# Shaping a minibinder against a HEAT repeat protein

The binder covers a largely helical surface of its target, a HEAT repeat protein from Thermodesulfobacteriota. Tyrosine, leucine and isoleucine side chains offer places to pack, while aspartates and glutamates on the helices and adjoining loops offer partners for salt bridges and hydrogen bonds.

Target sequence: MLDNKALLRRLGVAMMIFFVFPTYMCSTRSMTPEEANRILNLFYLDNVPEPINDRHIVDAGRAIVPYLTKEVQRRDMPKRGYAILALGKIGDRRALPVLIQILEDRTELIYFREDALRAIWHIDRQLGEKFAEMLGEENPDSIDIIKLLRNGQI

Starting binder, 88 residues: MSKLKKLIKKLRKVKTEDPSLTVYAPKDVTDKQAENAAYRANRLQGGKYSGAIVRVRPDPKNPKGRLIVTLFDPKTGEKLAEKSFKIQ

Co-folded model of the target and the binder:
Amino acid sequence: MLDNKALLRRLGVAMMIFFVFPTYMCSTRSMTPEEANRILNLFYLDNVPEPINDRHIVDAGRAIVPYLTKEVQRRDMPKRGYAILALGKIGDRRALPVLIQILEDRTELIYFREDALRAIWHIDRQLGEKFAEMLGEENPDSIDIIKLLRNGQI
Amino acid sequence: MSKLKKLIKKLRKVKTEDPSLTVYAPKDVTDKQAENAAYRANRLQGGKYSGAIVRVRPDPKNPKGRLIVTLFDPKTGEKLAEKSFKIQ
């Protein structure tokens, strides 16, 4: 993050106006890194089963998606599968690039690829159908989860 | 309860990162293999059997290539579900 005070001193009043307007608009909808880390730590420490095991990150909603999409790229992320599924529950399309990356990566464990499929399905049904066909052809054992998705059971 | 104890006798508790599952497997199944299979079987249940005891073992029909996963009721030992998966 740039030092806003130093920048404003160097550029004068006109840059102060530009800096204030964009910063003000961004802060009304965005989550700070500190808030995101606090919520993620609550999620990591929470010792409850489904269906409320993801409550802290799902309740944070769309605001946490930029942070959550970065975090799920870590293969050693705690509770990674539930975080992937939570992106689907939140429903923000900004998650699709990371979810597709996980789903298409044959070096990922299959249950993370399946969780990514479920998340994609709930965000964009058309993409979900395309990737379900691909995953089911590659891995016949995934057919059962795909049937549940098509039946609306998950 | 004695039925469940008998069903998991001589099995080890698998280390998992998720407290929602209690997983048991024999020594010849790795923790990652057992965890993967257990999570896949639980995903098929849609959270219906949260807290189930999970047993993972080589599938007798293809012990080198497949695992059988069985979900048990932790209070009664009743079999809730069973599924076979390719070993990853």
């Amino acid at each position: 993050m740039l030092d806003n005070k130093a920048l404003l001193r160097r550029l004068g009043v006109a840059m102060m106006i530009f800096f204030v307007f964009p910063t003000y608009m961004c802060s009304t909808r965005s989550m700070t890194p500190e808030e995101a880390n606090r919520i993620l730590n609550l999620f990591y420490l929470d010792n409850v089963p489904e269906p409320i095991n993801d409550r802290h990150i799902v309740d944070a909603g769309r605001a946490i998606v930029p942070y959550l999409t970065k975090e799920v790229q870590r293969r050693d992320m705690p509770k990674r599968g539930y975080a992937i599924l939570a992106l689907g529950k939140i429903g923000d399309r900004r998650a699709l690039p990371v979810l597709i990356q996980i789903l298409e990566d044959r070096t990922e464990l299959i249950y993370f690829r399946e969780d990514a499929l479920r998340a994609i399905w709930h965000i964009d049904r058309q993409l979900g159908e395309k990737f379900a066909e691909m995953l089911g052809e590659e891995n016949p054992d995934s057919i059962d989860i795909i049937k549940l998705l098509r039946n609306g059971q998950i | 309860m004695s039925k469940l104890k008998k069903l998991i006798k001589k099995l080890r508790k698998v280390k998992t990162e998720d407290p929602s599952l209690t997983v048991y497997a024999p020594k010849d199944v790795t923790d990652k293999q057992a965890e993967n299979a257990a999570y896949r079987a639980n995903r098929l249940q849609g959270g219906k059997y949260s807290g189930a005891i999970v047993r993972v073992r080589p599938d007798p029909k293809n012990p080198k290539g497949r695992l059988i996963v069985t979900l048990f009721d932790p209070k009664t030992g009743e079999k809730l579900a069973e599924k076979s998966f390719k070993i990853q």

Every structure and outcome here reflects how a predictive model sees the interface, and none is a laboratory measurement.

In the starting design, the binder's second helix lays N36, Y39 and R40 against target Y111, with binder R40 and R43 forming salt bridges to target E114 and D115. A binder loop, D18 to S20, meets target N47, P49 and Y82, and the third and fourth strands reach target D141 and D144. Each trial mutates the reference, meaning the best design so far, and is judged against it.

## Trial 1: Q88->N

With Q88->N, the design is expected to be a weaker binder. Q88, the binder's last residue, rests against target L109 and I110 and hydrogen-bonds to the I110 backbone. Asparagine retains only the packing with I110. It carries the same amide on a chain one carbon shorter, so it probably lacks the reach. The starting design remains the reference.

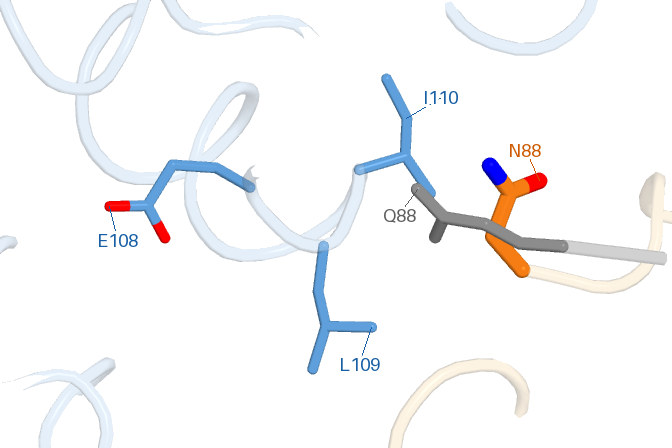
Q88->N beside target E108, L109 and I110, with the old side chain in gray, the new one in orange and target residues in blue. Each close-up shows one of several predicted models, with close polar atoms joined by dashes; the text counts only contacts that most of the models share.

## Trial 2: L44->I

L44->I leaves the modelled interface about as good as before. On the second helix, leucine lies against target D144 and I145, whereas isoleucine keeps only D144. A hydrophobic side chain of equal size seems tolerable here, but it brings no advantage and is not adopted.

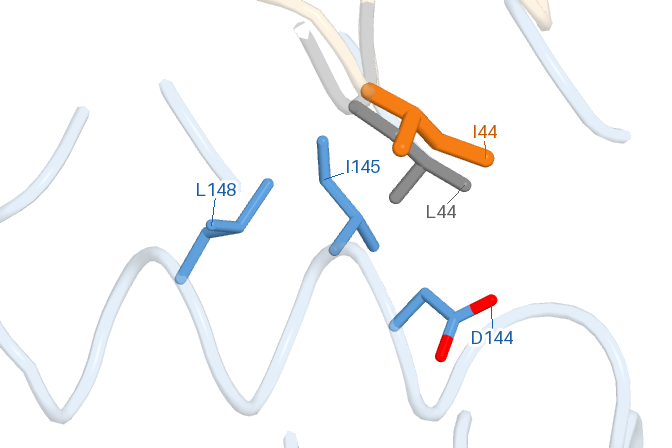
L44->I with target D144, I145 and L148.

## Trial 3: F85->K

F85->K is predicted to destabilize the complex. The phenylalanine, on the fourth strand, only grazes target D141. Lysine gains a salt bridge to target D144, while elsewhere binder D18 loses its hydrogen bond to target Y82. An added charge pair does not guarantee progress, and the aromatic ring may have been supporting the binder's own structure. F85 stays.

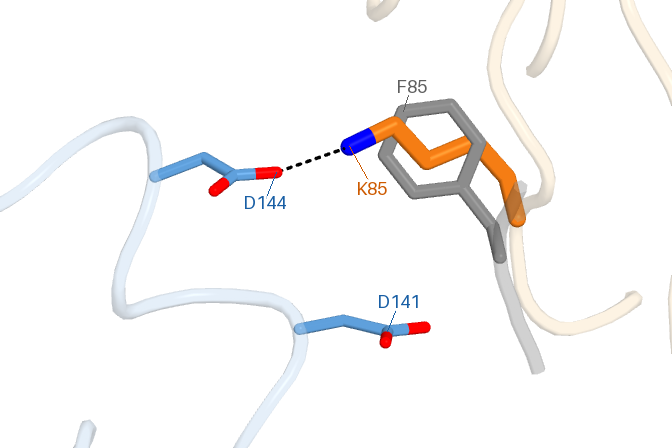
F85->K with target D141 and D144.

## Trial 4: L44->I/S84->K

The double mutant L44->I/S84->K is less likely to bind, by the model. I44 now just brushes target D144, I145 and L148. On the fourth strand, serine's faint contact with target D141 gives way to a lysine with no lasting partner. Binder R66 also loses its salt bridge to D141, and the binder's K86 backbone its hydrogen bond to that residue. Since L44->I alone is neutral, S84->K or the combination is the likely cause. Neither mutation is kept.

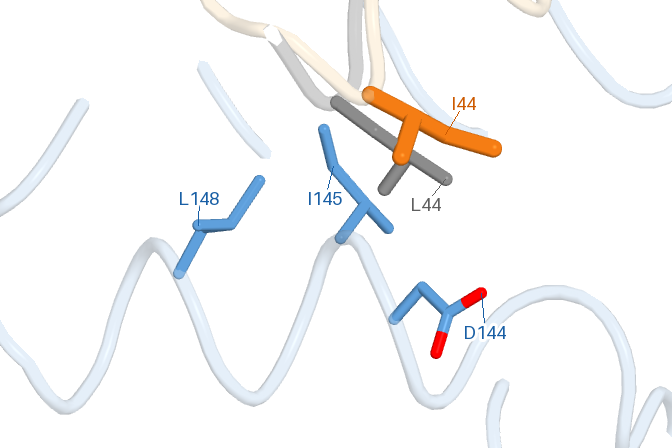
L44->I in trial 4, with target D144, I145 and L148.

## Trial 5: K83->N

After K83->N, the design is expected to bind about as well as the reference. This fourth-strand lysine forms a salt bridge with target D144, and asparagine makes no consistent contact. The bridge apparently adds little, as is common when charges can be satisfied by water instead. The reference is unchanged.

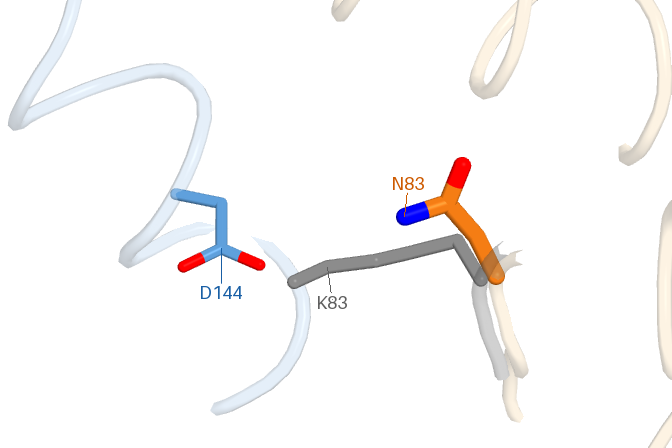
K83->N with target D144.

## Trial 6: R40->E/R43->I

With R40->E/R43->I, the modelled interface deteriorates sharply. In the reference, both arginines project from the second helix: R40 lies on target I110 and Y111 and pairs with E114, while R43 touches target L85 and pairs with D115. The model cannot place the variant reliably, so its contacts are unknown.

The mutations remove two positive charges facing acidic residues and introduce a negative one, plausibly turning attraction into repulsion. Their separate shares cannot be told from this trial, and both are discarded.

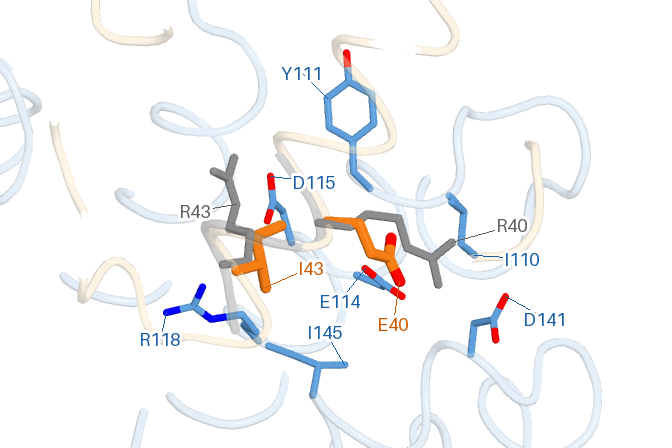
R40->E/R43->I laid onto the earlier design's pose, with target I110, Y111, E114, D115 and R118.

## Trial 7: E17->K

E17->K is predicted to leave the stability of the complex essentially unchanged. The loop glutamate skims target P78 and K79, and lysine skims target R75 and D76 instead. Neither side chain engages firmly, which may be why reversing the charge matters so little. The mutation is not carried forward.

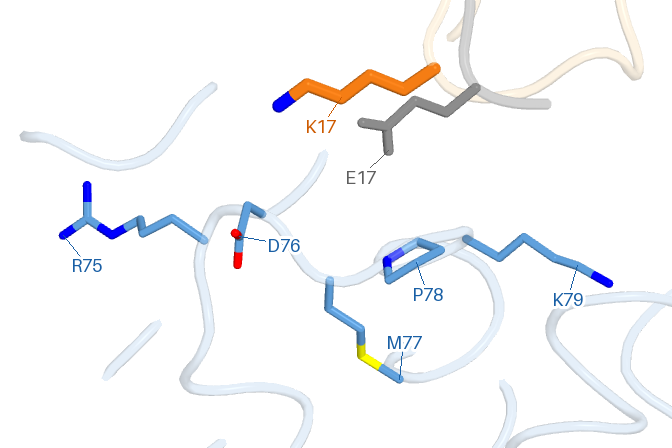
E17->K beside the target stretch from R75 to K79.

## Trial 8: R57->E

R57->E yields what is expected to be a stronger binder. The position lies on the second strand, and neither arginine nor glutamate holds a contact with the target, so the contacts do not explain the gain. An effect on the binder's own fold or charge balance is possible. This variant becomes the reference.

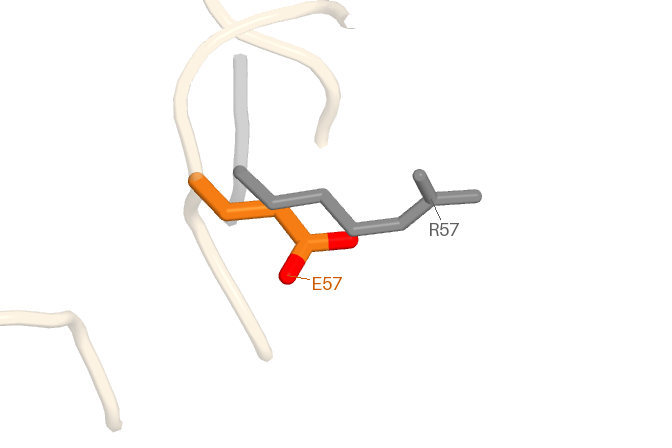
R57->E, with no target residue close enough to be drawn.

## Trial 9: R66->M

By the model, R66->M makes the design less likely to bind. The third-strand arginine pairs with target D141, whereas uncharged methionine finds no stable partner, and the hydrogen bond from the binder's K86 backbone to D141 disappears too. Binder Y39 gains packing with target Y82 and a hydrogen bond to D115, evidently without making up the difference. Trial 4 loses the same two links to D141, suggesting that they help anchor the strands. R66 is retained.

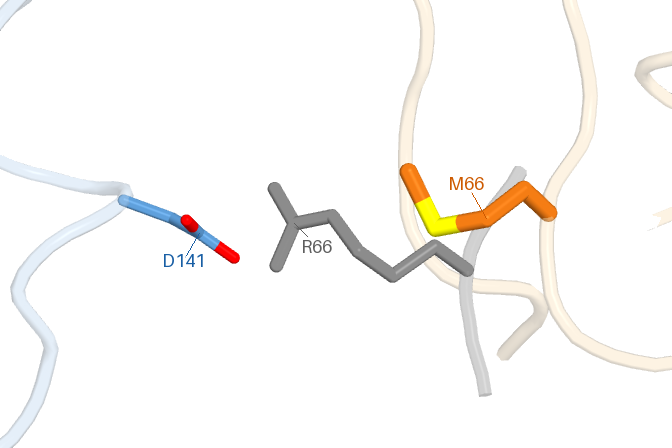
R66->M with target D141.

## Trial 10: E17->K/Q88->R

Together, E17->K/Q88->R are predicted to destabilize the complex. Binder position 17 still makes only glancing contacts. In the current reference, Q88 hydrogen-bonds to the backbone of target E108 and I110 and sits against L109 and I110. Arginine gives all this up to pack and hydrogen-bond with target N139. Because E17->K is neutral on the earlier reference, Q88->R is the likelier culprit. Both mutations are dropped.

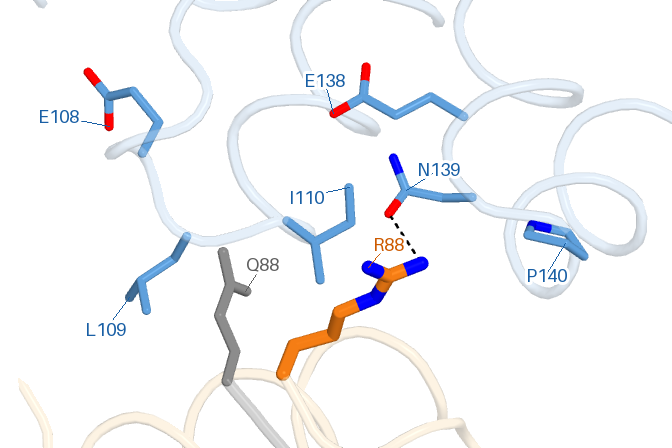
Q88->R with target E108 to I110 and E138 to P140.

## Trial 11: Q88->F

The modelled interface deteriorates with Q88->F. Phenylalanine still leans on target I110, but it loses L109, and its ring cannot replace glutamine's hydrogen bonds to the target backbone. A shorter amide, a longer cation and an aromatic ring have all fared worse, which suggests that glutamine's combination of length and polarity suits this spot. The reference keeps Q88.

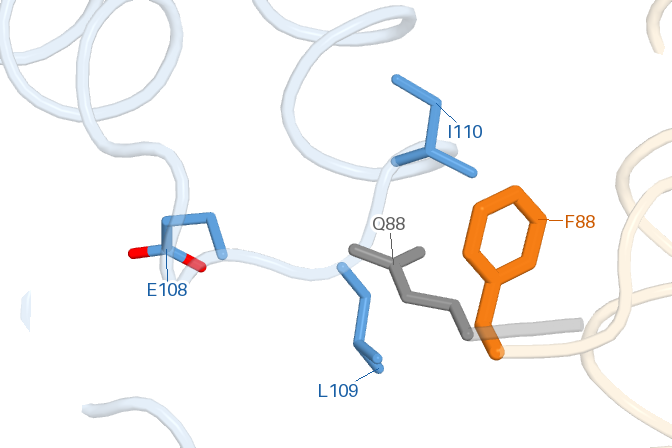
Q88->F with target E108, L109 and I110.

## Trial 12: E17->A

E17->A is predicted to stabilize the complex. Like glutamate, alanine only brushes target P78 and K79. The gains appear elsewhere: binder S20 settles against target Y82, and binder E35 both packs against and hydrogen-bonds to target Y111. As lysine alone brings no benefit here, removing negative charge is an unlikely explanation by itself. A small side chain may instead let the loop seat better. A17 joins E57 in the reference.

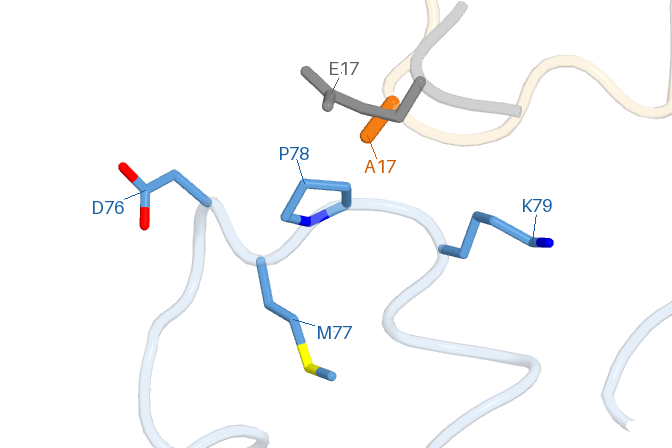
E17->A with target D76, M77, P78 and K79.

## Trial 13: R43->M

The R43->M variant is expected to be a weaker binder. Arginine touches target L85 and pairs with D115, despite lying near the positive target R118. Methionine instead lies against target E50, and a backbone hydrogen bond links it to R118.

Contacts shift more widely too. Binder D18, P19 and Y39 gain links to target Y82, N47 and D115 respectively, while the S20 and E35 contacts from trial 12 vanish. The salt bridge seems worth the nearby like charge, and R43 stays.

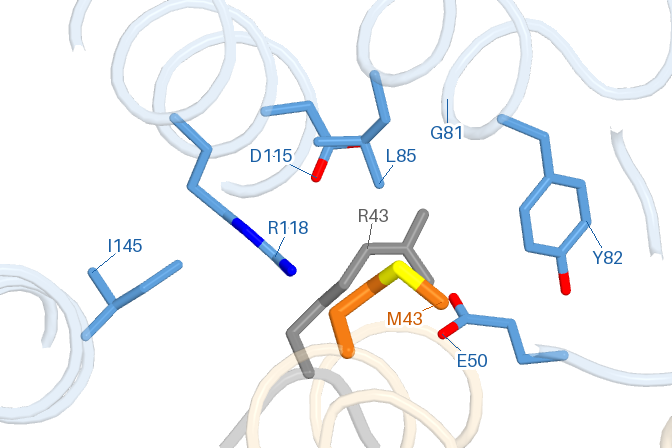
R43->M with target E50, L85, D115 and R118 among the surrounding residues.

## Trial 14: L4->I/P19->N

With L4->I/P19->N, the modelled interface improves greatly. Position 4, in the first helix, has no persistent target contact before or after. In the loop, proline only skims target N47 and K79, whereas asparagine hydrogen-bonds to N47 and rests on K79. Neighboring binder D18 gains hydrogen bonds to the backbone of target R80 and G81 and packs against G81, although binder N36 loses its packing with target Y111.

Replacing proline frees the backbone and adds a polar side chain, which could let the loop fit more closely. The contacts point toward P19->N, but neither mutation is tested alone, so the gain belongs to the pair. Both enter the reference.

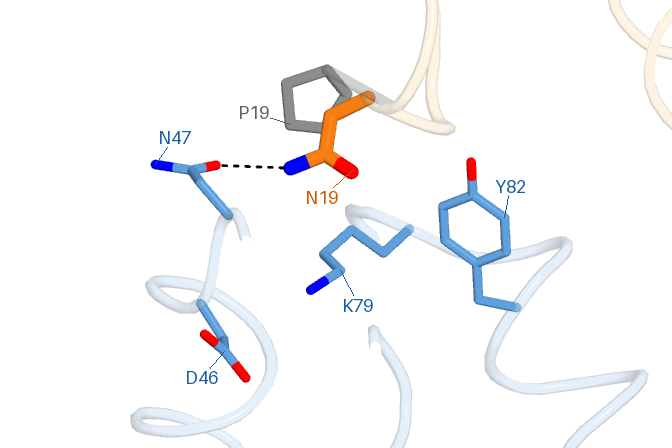
P19->N with target D46, N47, K79 and Y82.

## Trial 15: D18->S

D18->S makes the design far less likely to bind, by the model. The loop aspartate nestles against target K79, G81 and Y82 and hydrogen-bonds to the R80 and G81 backbone, though it sits near the negative target D115. Serine keeps only the Y82 contact. Binder N19, S20 and N36 also lose links to target K79, E50 and I110 respectively, while binder R43 gains a salt bridge to E50. A carboxylate can accept hydrogen bonds from successive backbone amides, so D18 probably pins the whole loop in a way serine cannot. It is retained.

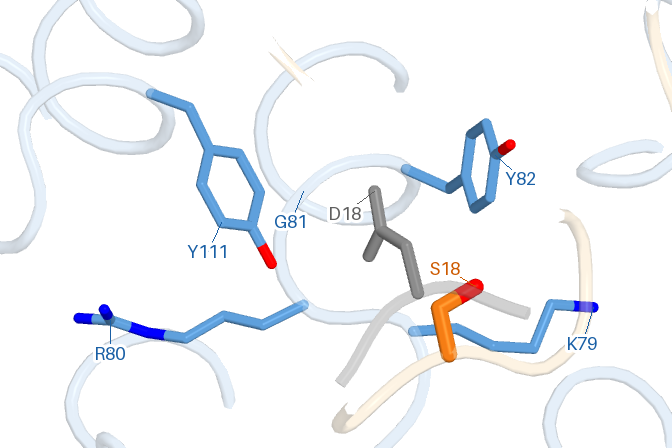
D18->S with target K79, R80, G81, Y82 and Y111.

## Trial 16: L44->T

L44->T is predicted to destabilize the complex severely. Threonine touches target D144 and I145 just as leucine does, so the local partners do not explain the drop. Changes show up in the binder loop: A17 loses a backbone hydrogen bond with target K79, and D18 trades contacts with target K79 and R80 for N47, N53 and Y82. Since isoleucine is tolerated in trial 2, threonine's smaller size and polarity may matter more than its branching, perhaps by shifting how the helix sits. L44 stays.

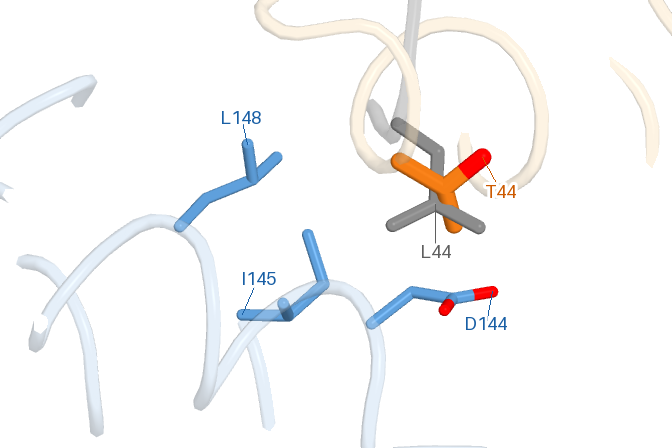
L44->T with target D144, I145 and L148.

## The resulting design

The best design is the reference from trial 14, carrying L4->I/E17->A/P19->N/R57->E. It is expected to be a much stronger binder than the starting design, and its interface is predicted with confidence.

Final sequence: MSKIKKLIKKLRKVKTADNSLTVYAPKDVTDKQAENAAYRANRLQGGKYSGAIVRVEPDPKNPKGRLIVTLFDPKTGEKLAEKSFKIQ

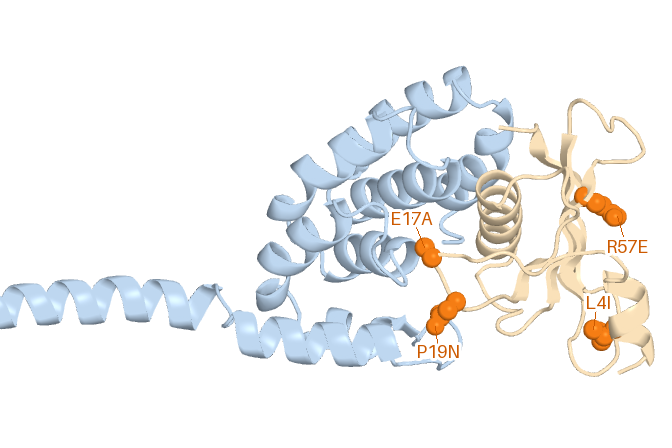
The whole final complex, with the target in pale blue, the binder in pale orange and side chains that differ from the start as orange spheres.

## What this target wants from a binder

The predictions favor a helix that covers target L109, I110 and Y111, here through binder K32, E35, N36 and Y39. That helix should present arginines at 40 and 43 to target E114 and D115, and a leucine-sized hydrophobic side chain at 44 to target D144 and I145.

In the binder loop, they favor a close fit to the target backbone from K79 to G81, with a small residue at 17 and aspartate at 18. Asparagine at 19, tested only alongside I4, adds a hydrogen bond to target N47. Elsewhere, the preferred binder residues are arginine at 66 to pair with target D141, phenylalanine at 85, glutamine at 88 beside target I110, and glutamate at 57, away from the interface.

The predictions argue against stripping the charge from the interface arginines, shrinking binder D18 to serine, or placing a small polar residue at 44. Nor do they reward positive charge simply because the surface is acidic: binder K83 appears dispensable, and the variants with lysine at 84 or 85 are expected to bind more weakly.